# Fitting a minibinder to TusB

How can a small helical protein cover a greasy surface while also satisfying the charged groups around it? That is the problem posed by the sulfurtransferase complex subunit TusB from a Theionarchaea archaeon, where the binding site mixes aromatic and aliphatic side chains with acidic ones.

Target sequence: MLYIVNKSPYSSHSLESCLKIAKEGDSVLLIEDGVLGVSHELVSKTQEKGISVYVLEADAHARGIQSPIPVVDYGGFVDLVAADGVVTWS

Starting binder, 94 residues: SSFVDRLRRLIESNPDPEDAVKDISEDDVDRLLDEAEADPDIDPADIYVVLVAVVYFLAHGGSPDDPAAVRRQARMIRRLRRLWRRFKAQQAQQ

Modelled complex:
């Protein structure tokens, strides 16, 4: 399952709630304001559960963020959605 | 193609792609997909426009609690996947 999180973990529980549902082998993609959370401890906790976490390059660039976690462009996004079912977590 | 061209120019003039497409409708996305699917030699710039629009629509196109929205997302993803696979195949042959 791919979970798309578009809200910052500093202002929303979206990522925390997503973590309660997501399982090993799932993926999380941070988009829009969700990219503000690239250094948040919830990302490390998510990765420790065997969940892959990605950042959409365009949204990180728009916000001046250099991501310490894997970055995907729009082609990489399509590859992620093609591999599994998608749930938007807002 | 003039709709794709207009949207491409809007995206190129905006540093945040989601702001460029925030008022896009489902009908606009369907039109973009229709135009892209009908173009056997789709340009990378035009495929980029389609990807931006679909990403935004998936992020904002409905609630997971709404079965109709879930079905619309599923259809959109299938169309995008098929289009993307065709585009990658074309690029591999070039």

Every structure and binding outcome here is computed, not measured. Each mutant is made from the current lead, initially the starting binder, and compared with it. Mutations are always in the binder.

## Valine in place of Ile77, phenylalanine in place of Leu80

Q: Should this pair of helix 5 mutations go into affinity maturation?

A: Optional; predicted binding seems unaffected. Val77 loses isoleucine's contact with target Val86, while Phe80 rests on target Val78 as leucine does. The pose shifts, bringing binder Val55 against target Val81. Neither mutation is kept.

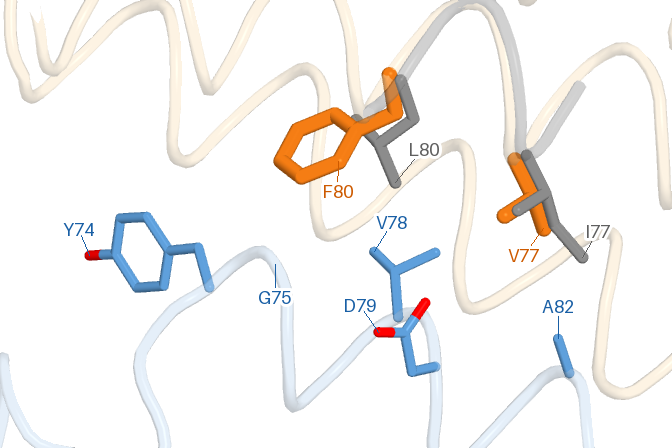
Phenylalanine in place of Leu80 and valine in place of Ile77 near target Val78 and Ala82, with the old binder overlaid on the new pose, old side chains gray, new ones orange and target residues blue. Throughout, dashed lines are the polar contacts of just the one model drawn; the discussion ignores those that don't recur across predictions.

## Histidine in place of Glu18, tyrosine in place of Leu80

Q: With His18 and Tyr80, how does the binder compare with the current lead?

A: It is predicted to bind comparably. Glu18, in helix 2, lies near the like charges of target Glu32 and Asp59, whereas histidine hydrogen-bonds to both and to target Tyr74. Tyr80 reaches target Phe77 as well as Val78. These attractive contacts bring no clear gain, and the lead stands.

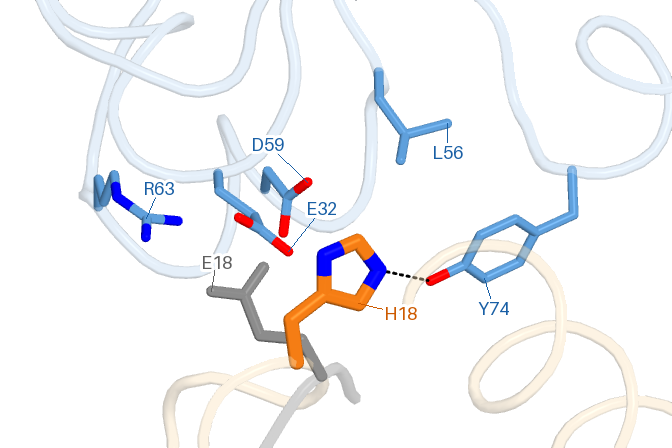
Histidine in place of Glu18, with target Glu32, Asp59 and Tyr74.

## Asparagine in place of Val55, glutamine in place of Arg81

Q: Is this combination likely to hurt the interaction?

A: Yes, it is predicted to, and it is dropped. In the lead, Val55 of helix 4 packs against target Tyr74 and Phe77, while Arg81 of helix 5 touches target Ala82 and hydrogen-bonds to the backbone of target Val81. The mutant cannot be placed reliably. An amide may suit the aromatic patch poorly, but either mutation could be responsible.

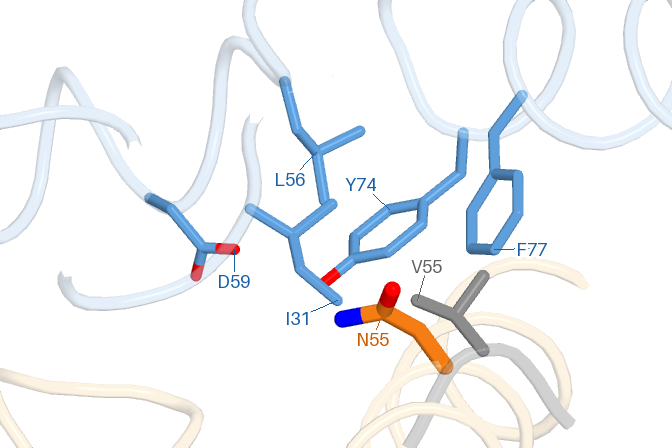
Asparagine in place of Val55, with target Tyr74 and Phe77.

## Threonine in place of both Val55 and Ala59

Q: Do these two helix 4 threonines make the binder bind better?

A: No, predicted binding stays about the same. Thr55, shaped much like valine, preserves the packing on target Tyr74 and Phe77. Ala59 only grazes the target, whereas Thr59 settles against target Ile4 and Ile31. The pair is not adopted.

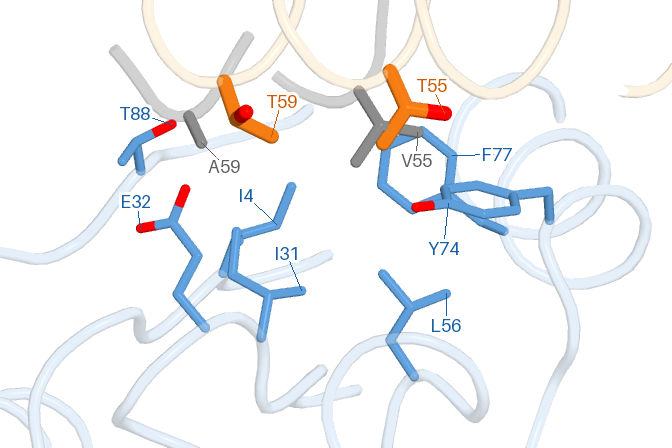
Threonine in place of Ala59 and Val55, with target Ile4, Ile31, Tyr74 and Phe77.

## Histidine in place of Tyr56

Q: Does the His56 mutant bind more tightly or more loosely than the current lead?

A: Much more tightly, by prediction, and it becomes the lead. Tyr56, in helix 4, merely brushes target Glu32. Histidine packs against and hydrogen-bonds to both target Glu32 and Tyr74. Its compact ring, able to donate and accept hydrogen bonds, probably fits this polar spot better than the longer tyrosine.

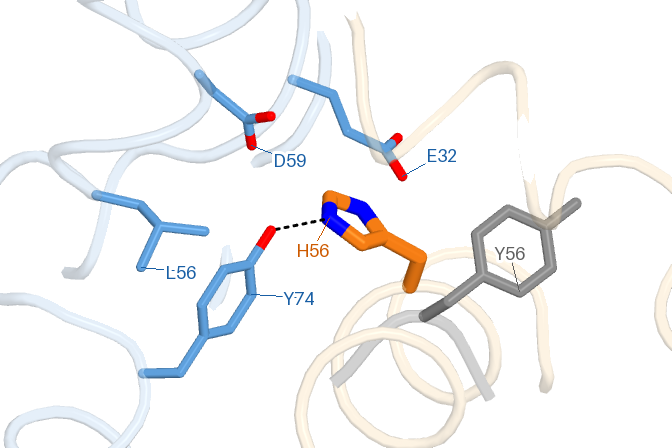
Histidine in place of Tyr56, with target Glu32 and Tyr74.

## Leucine in place of Tyr48, glutamine in place of Leu51

Q: Up, down or flat: binding after these helix 4 mutations?

A: Flat, in the prediction. Both positions still lean on target Tyr74, and Gln51 also reaches target Val78. Elsewhere, binder Ala59 loses its backbone hydrogen bond to target Asn6. The lead is unchanged.

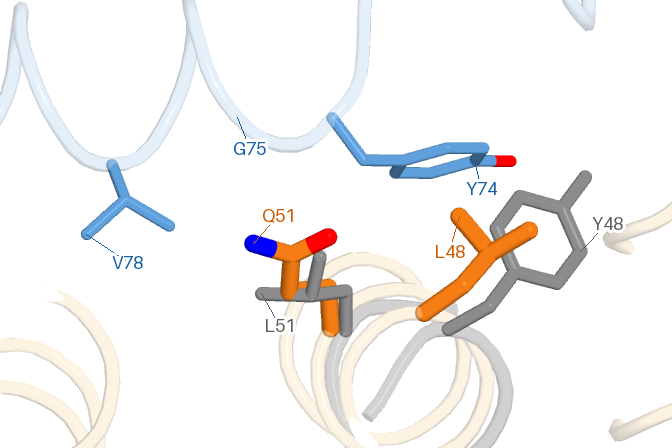
Glutamine in place of Leu51 and leucine in place of Tyr48, with target Tyr74 and Val78.

## Valine in place of Arg81

Q: Should this mutation go into affinity maturation?

A: Yes; it is predicted to boost binding and joins the lead. Here arginine packs on target Val81 and Ala82 and hydrogen-bonds to the Ala82 backbone. Valine keeps only the packing on Ala82, so the contacts do not explain the gain. A short nonpolar side chain may cost less to hold against this surface than a flexible, charged one.

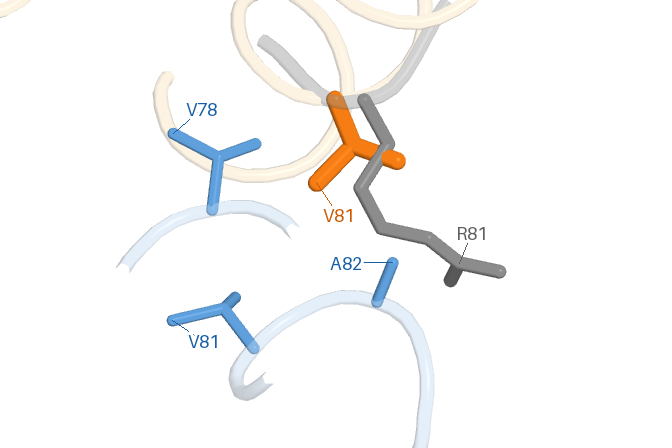
Valine in place of Arg81, with target Val78, Val81 and Ala82.

## Phenylalanine in place of Val81, tryptophan in place of Arg85

Q: With these two aromatics in helix 5, how does the binder compare with the current lead?

A: It is predicted to bind far worse and is set aside. Phe81 spreads beyond target Ala82 onto target Val78 and Val81. Arg85 skims target Ala82, while tryptophan finds no lasting partner. The added bulk may be hard to accommodate, though neither mutation can be blamed alone.

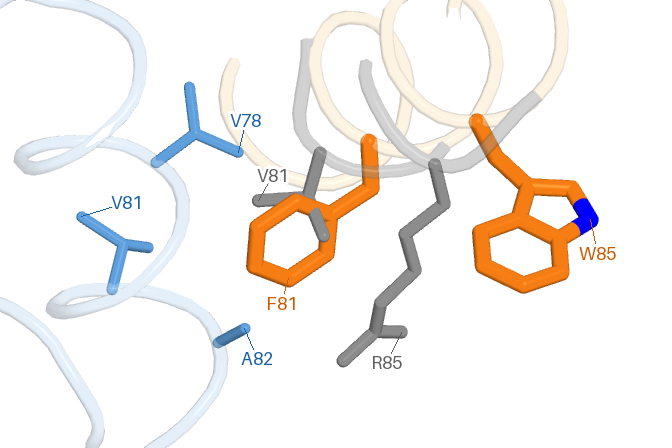
Phenylalanine in place of Val81 and tryptophan in place of Arg85, with target Val78, Val81 and Ala82.

## Threonine in place of Ala59

Q: Is Thr59 alone likely to hurt the interaction?

A: Yes, the predicted loss is large, so alanine stays. Threonine trades the backbone hydrogen bond to target Asn6 for packing on target Ile4, Ile31 and Phe77. Meanwhile, binder His56 loses its hydrogen bonds to target Glu32 and Tyr74. The earlier double-threonine mutant has no His56 to disturb, which may explain its tolerance.

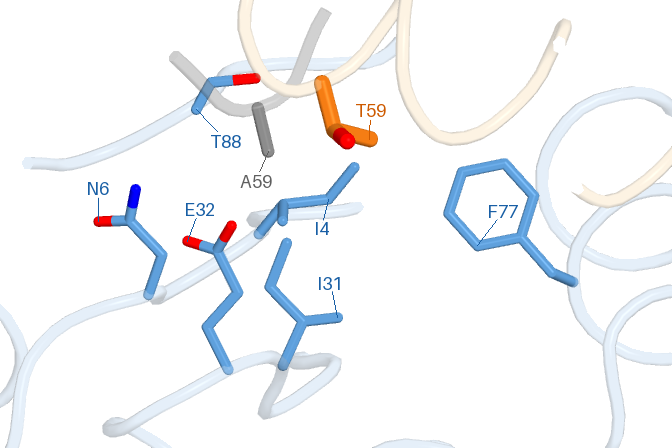
Threonine in place of Ala59, with target Ile4, Asn6, Ile31 and Phe77.

## Aspartate in place of Glu18, phenylalanine in place of Leu58

Q: Does this pair make the binder bind better?

A: No, computed binding is about the same. Asp18 retains glutamate's salt bridge to target Arg63 and still sits among like charges, including target Glu32. In helix 4, Leu58 hardly reaches target Thr88, whereas phenylalanine packs on target Ile4 and Val86. Neither is carried forward.

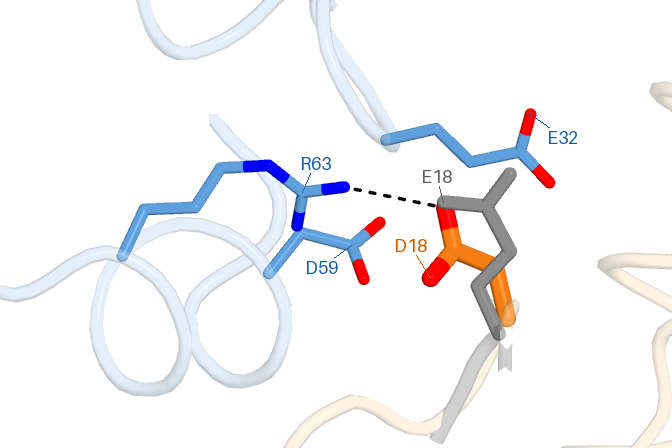
Aspartate in place of Glu18, with target Glu32, Asp59 and Arg63.

## Threonine in place of His60, leucine in place of Ile77

Q: Does this mutant bind more tightly or more loosely than the current lead?

A: More tightly, according to the prediction, and both mutations are kept. Thr60, in helix 4, gives up histidine's hydrogen bond and packing with target Glu32. Ile77 only grazes target Val81 and Val86, but leucine nestles against target Val81, Val87 and Trp89. Binder Ser63 also gains a hydrogen bond to the Trp89 backbone. Better coverage of this hydrophobic strand is a plausible cause, although the two mutations share the credit.

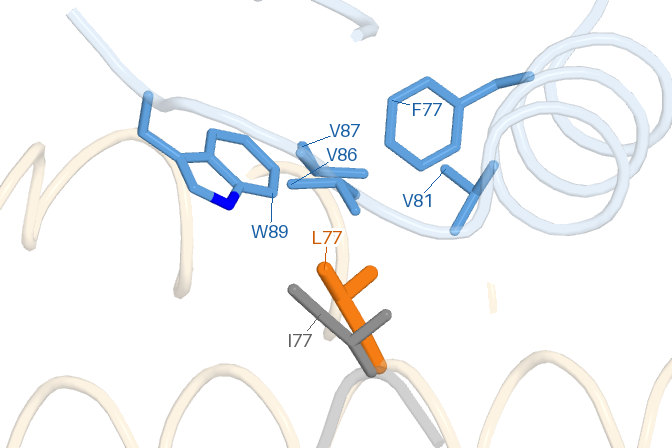
Leucine in place of Ile77, with target Val81, Val87 and Trp89.

## Alanine in place of Leu58

Q: Up, down or flat: binding after this mutation?

A: Predicted down, so leucine remains. Leu58 now packs on target Trp89, while alanine just brushes target Thr88. Binder Ala59 and Ser63 lose their Trp89 contacts too. A sizeable hydrophobic side chain seems to support this part of the interface, consistent with the earlier tolerance of phenylalanine.

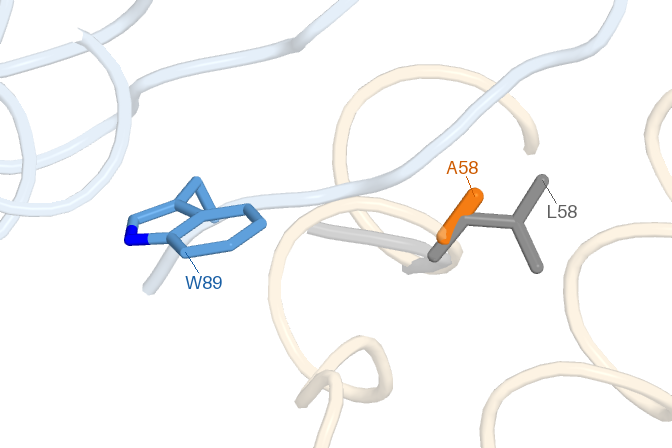
Alanine in place of Leu58, with target Trp89.

## Methionine in place of Leu51

Q: Should Met51 go into affinity maturation?

A: Optional; computed binding seems unaffected. Leucine touches target Tyr74, and the longer methionine adds target Gly75 and Val78. As with glutamine, extra reach brings no clear benefit, and the lead keeps leucine.

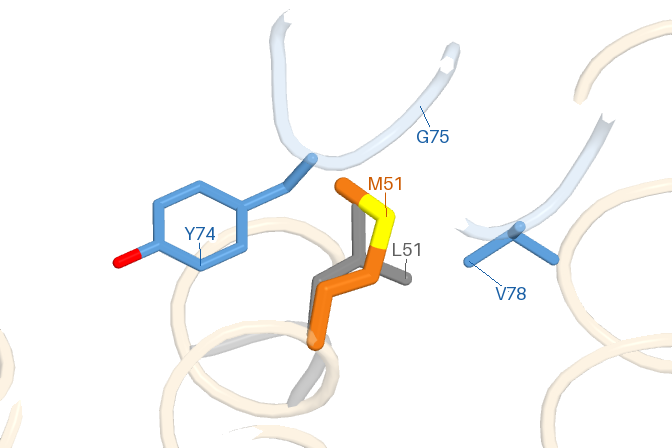
Methionine in place of Leu51, with target Tyr74, Gly75 and Val78.

## Threonine in place of Ala59, alongside Thr60 and Leu77

Q: With Thr59 in this background, how does the binder compare with the current lead?

A: It is predicted to bind far worse and is not kept. Threonine meets target Ile31 but forfeits alanine's backbone bond to target Asn6 and packing on target Trp89. Binder His56 stops packing on target Glu32, and binder Asp16 and Pro17 lose contact with target Ala62 and Ala58. The branched side chain may unseat the surrounding interface.

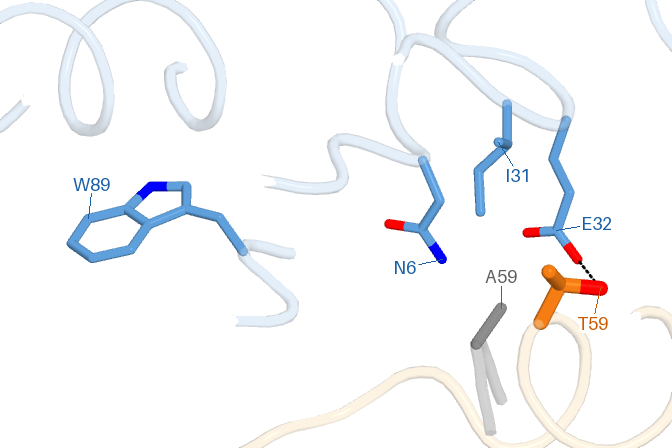
Threonine in place of Ala59, with target Asn6, Ile31 and Trp89.

## Lysine in place of Arg85

Q: Is Lys85 likely to hurt the interaction?

A: No, the predicted interaction stays about the same. Both side chains are long and positive, and both only skim target Ala82. Arginine is retained.

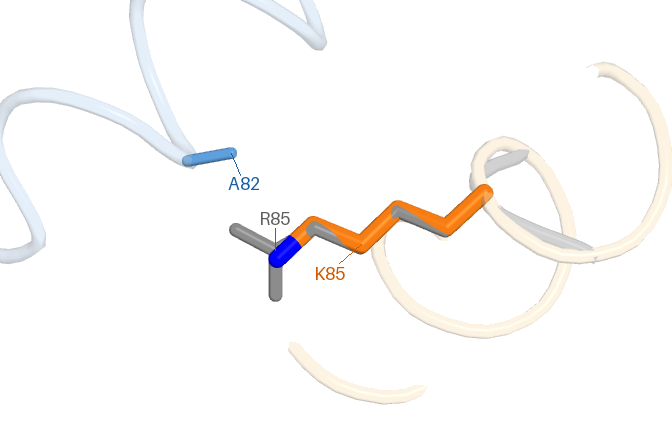
Lysine in place of Arg85, with target Ala82.

## Methionine in place of Leu51, threonine in place of Ala59

Q: Do Met51 and Thr59 together make the binder bind better?

A: No, predicted binding is far worse, and the lead holds. Met51 adds target Val78 to leucine's contact with Tyr74. Thr59 touches target Ile31 and hydrogen-bonds to Glu32, but loses target Asn6 and Trp89. Binder His56 and Leu58 stop packing on target Tyr74 and Trp89, respectively. The single mutants point to threonine as the cause.

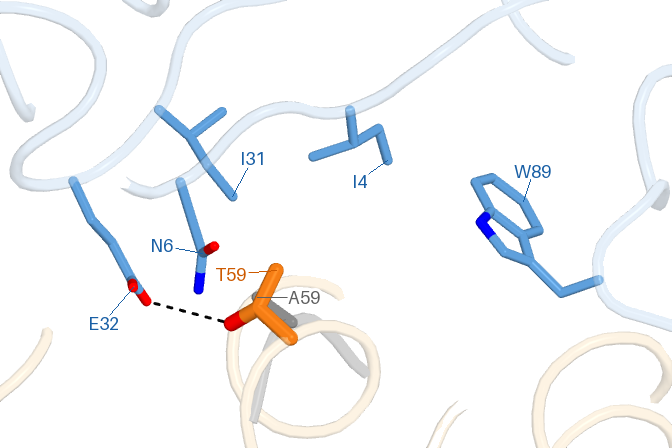
Threonine in place of Ala59, with target Asn6, Ile31, Glu32 and Trp89.

## The resulting binder

The best design carries His56, Thr60, Leu77 and Val81. It is predicted to bind far better than the starting binder, with a confidently modelled interface.

Final sequence: SSFVDRLRRLIESNPDPEDAVKDISEDDVDRLLDEAEADPDIDPADIYVVLVAVVHFLATGGSPDDPAAVRRQARMLRRLVRLWRRFKAQQAQQ

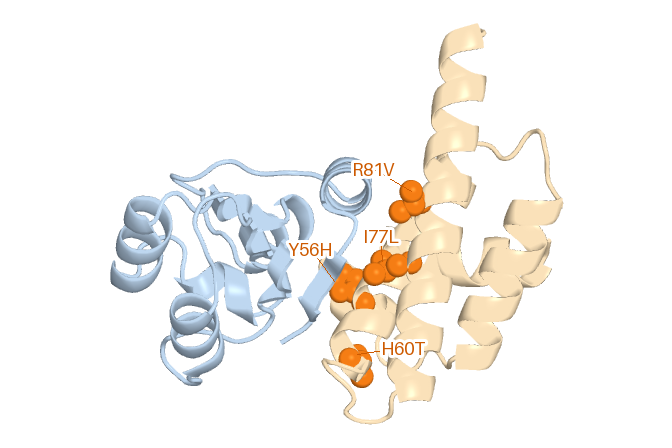
The whole final complex, with the target pale blue, the binder pale orange and side chains that differ from the start as orange spheres.

## What TusB asks of a binder

The predictions favor histidine at binder position 56, bonding to target Glu32 and Tyr74. Around target Trp89, they favor a large hydrophobic residue at 58, alanine at 59, and leucine at 77 paired with threonine at 60. Valine suits position 81, facing target Val78 and Ala82.

Binder Tyr48, Leu51, Val52 and Val55 cover target Tyr74, with some freedom at 48 and 51. Binder Leu80 and Trp84 pack on target Val78, while binder Glu18 and Lys88 form salt bridges to target Arg63 and Asp79, respectively.

The predictions argue against threonine at 59 once His56 is present, alanine at 58, and the pairings of Asn55 with Gln81 and Phe81 with Trp85. Extra contacts alone are a poor guide, especially when they come at the expense of those made by His56.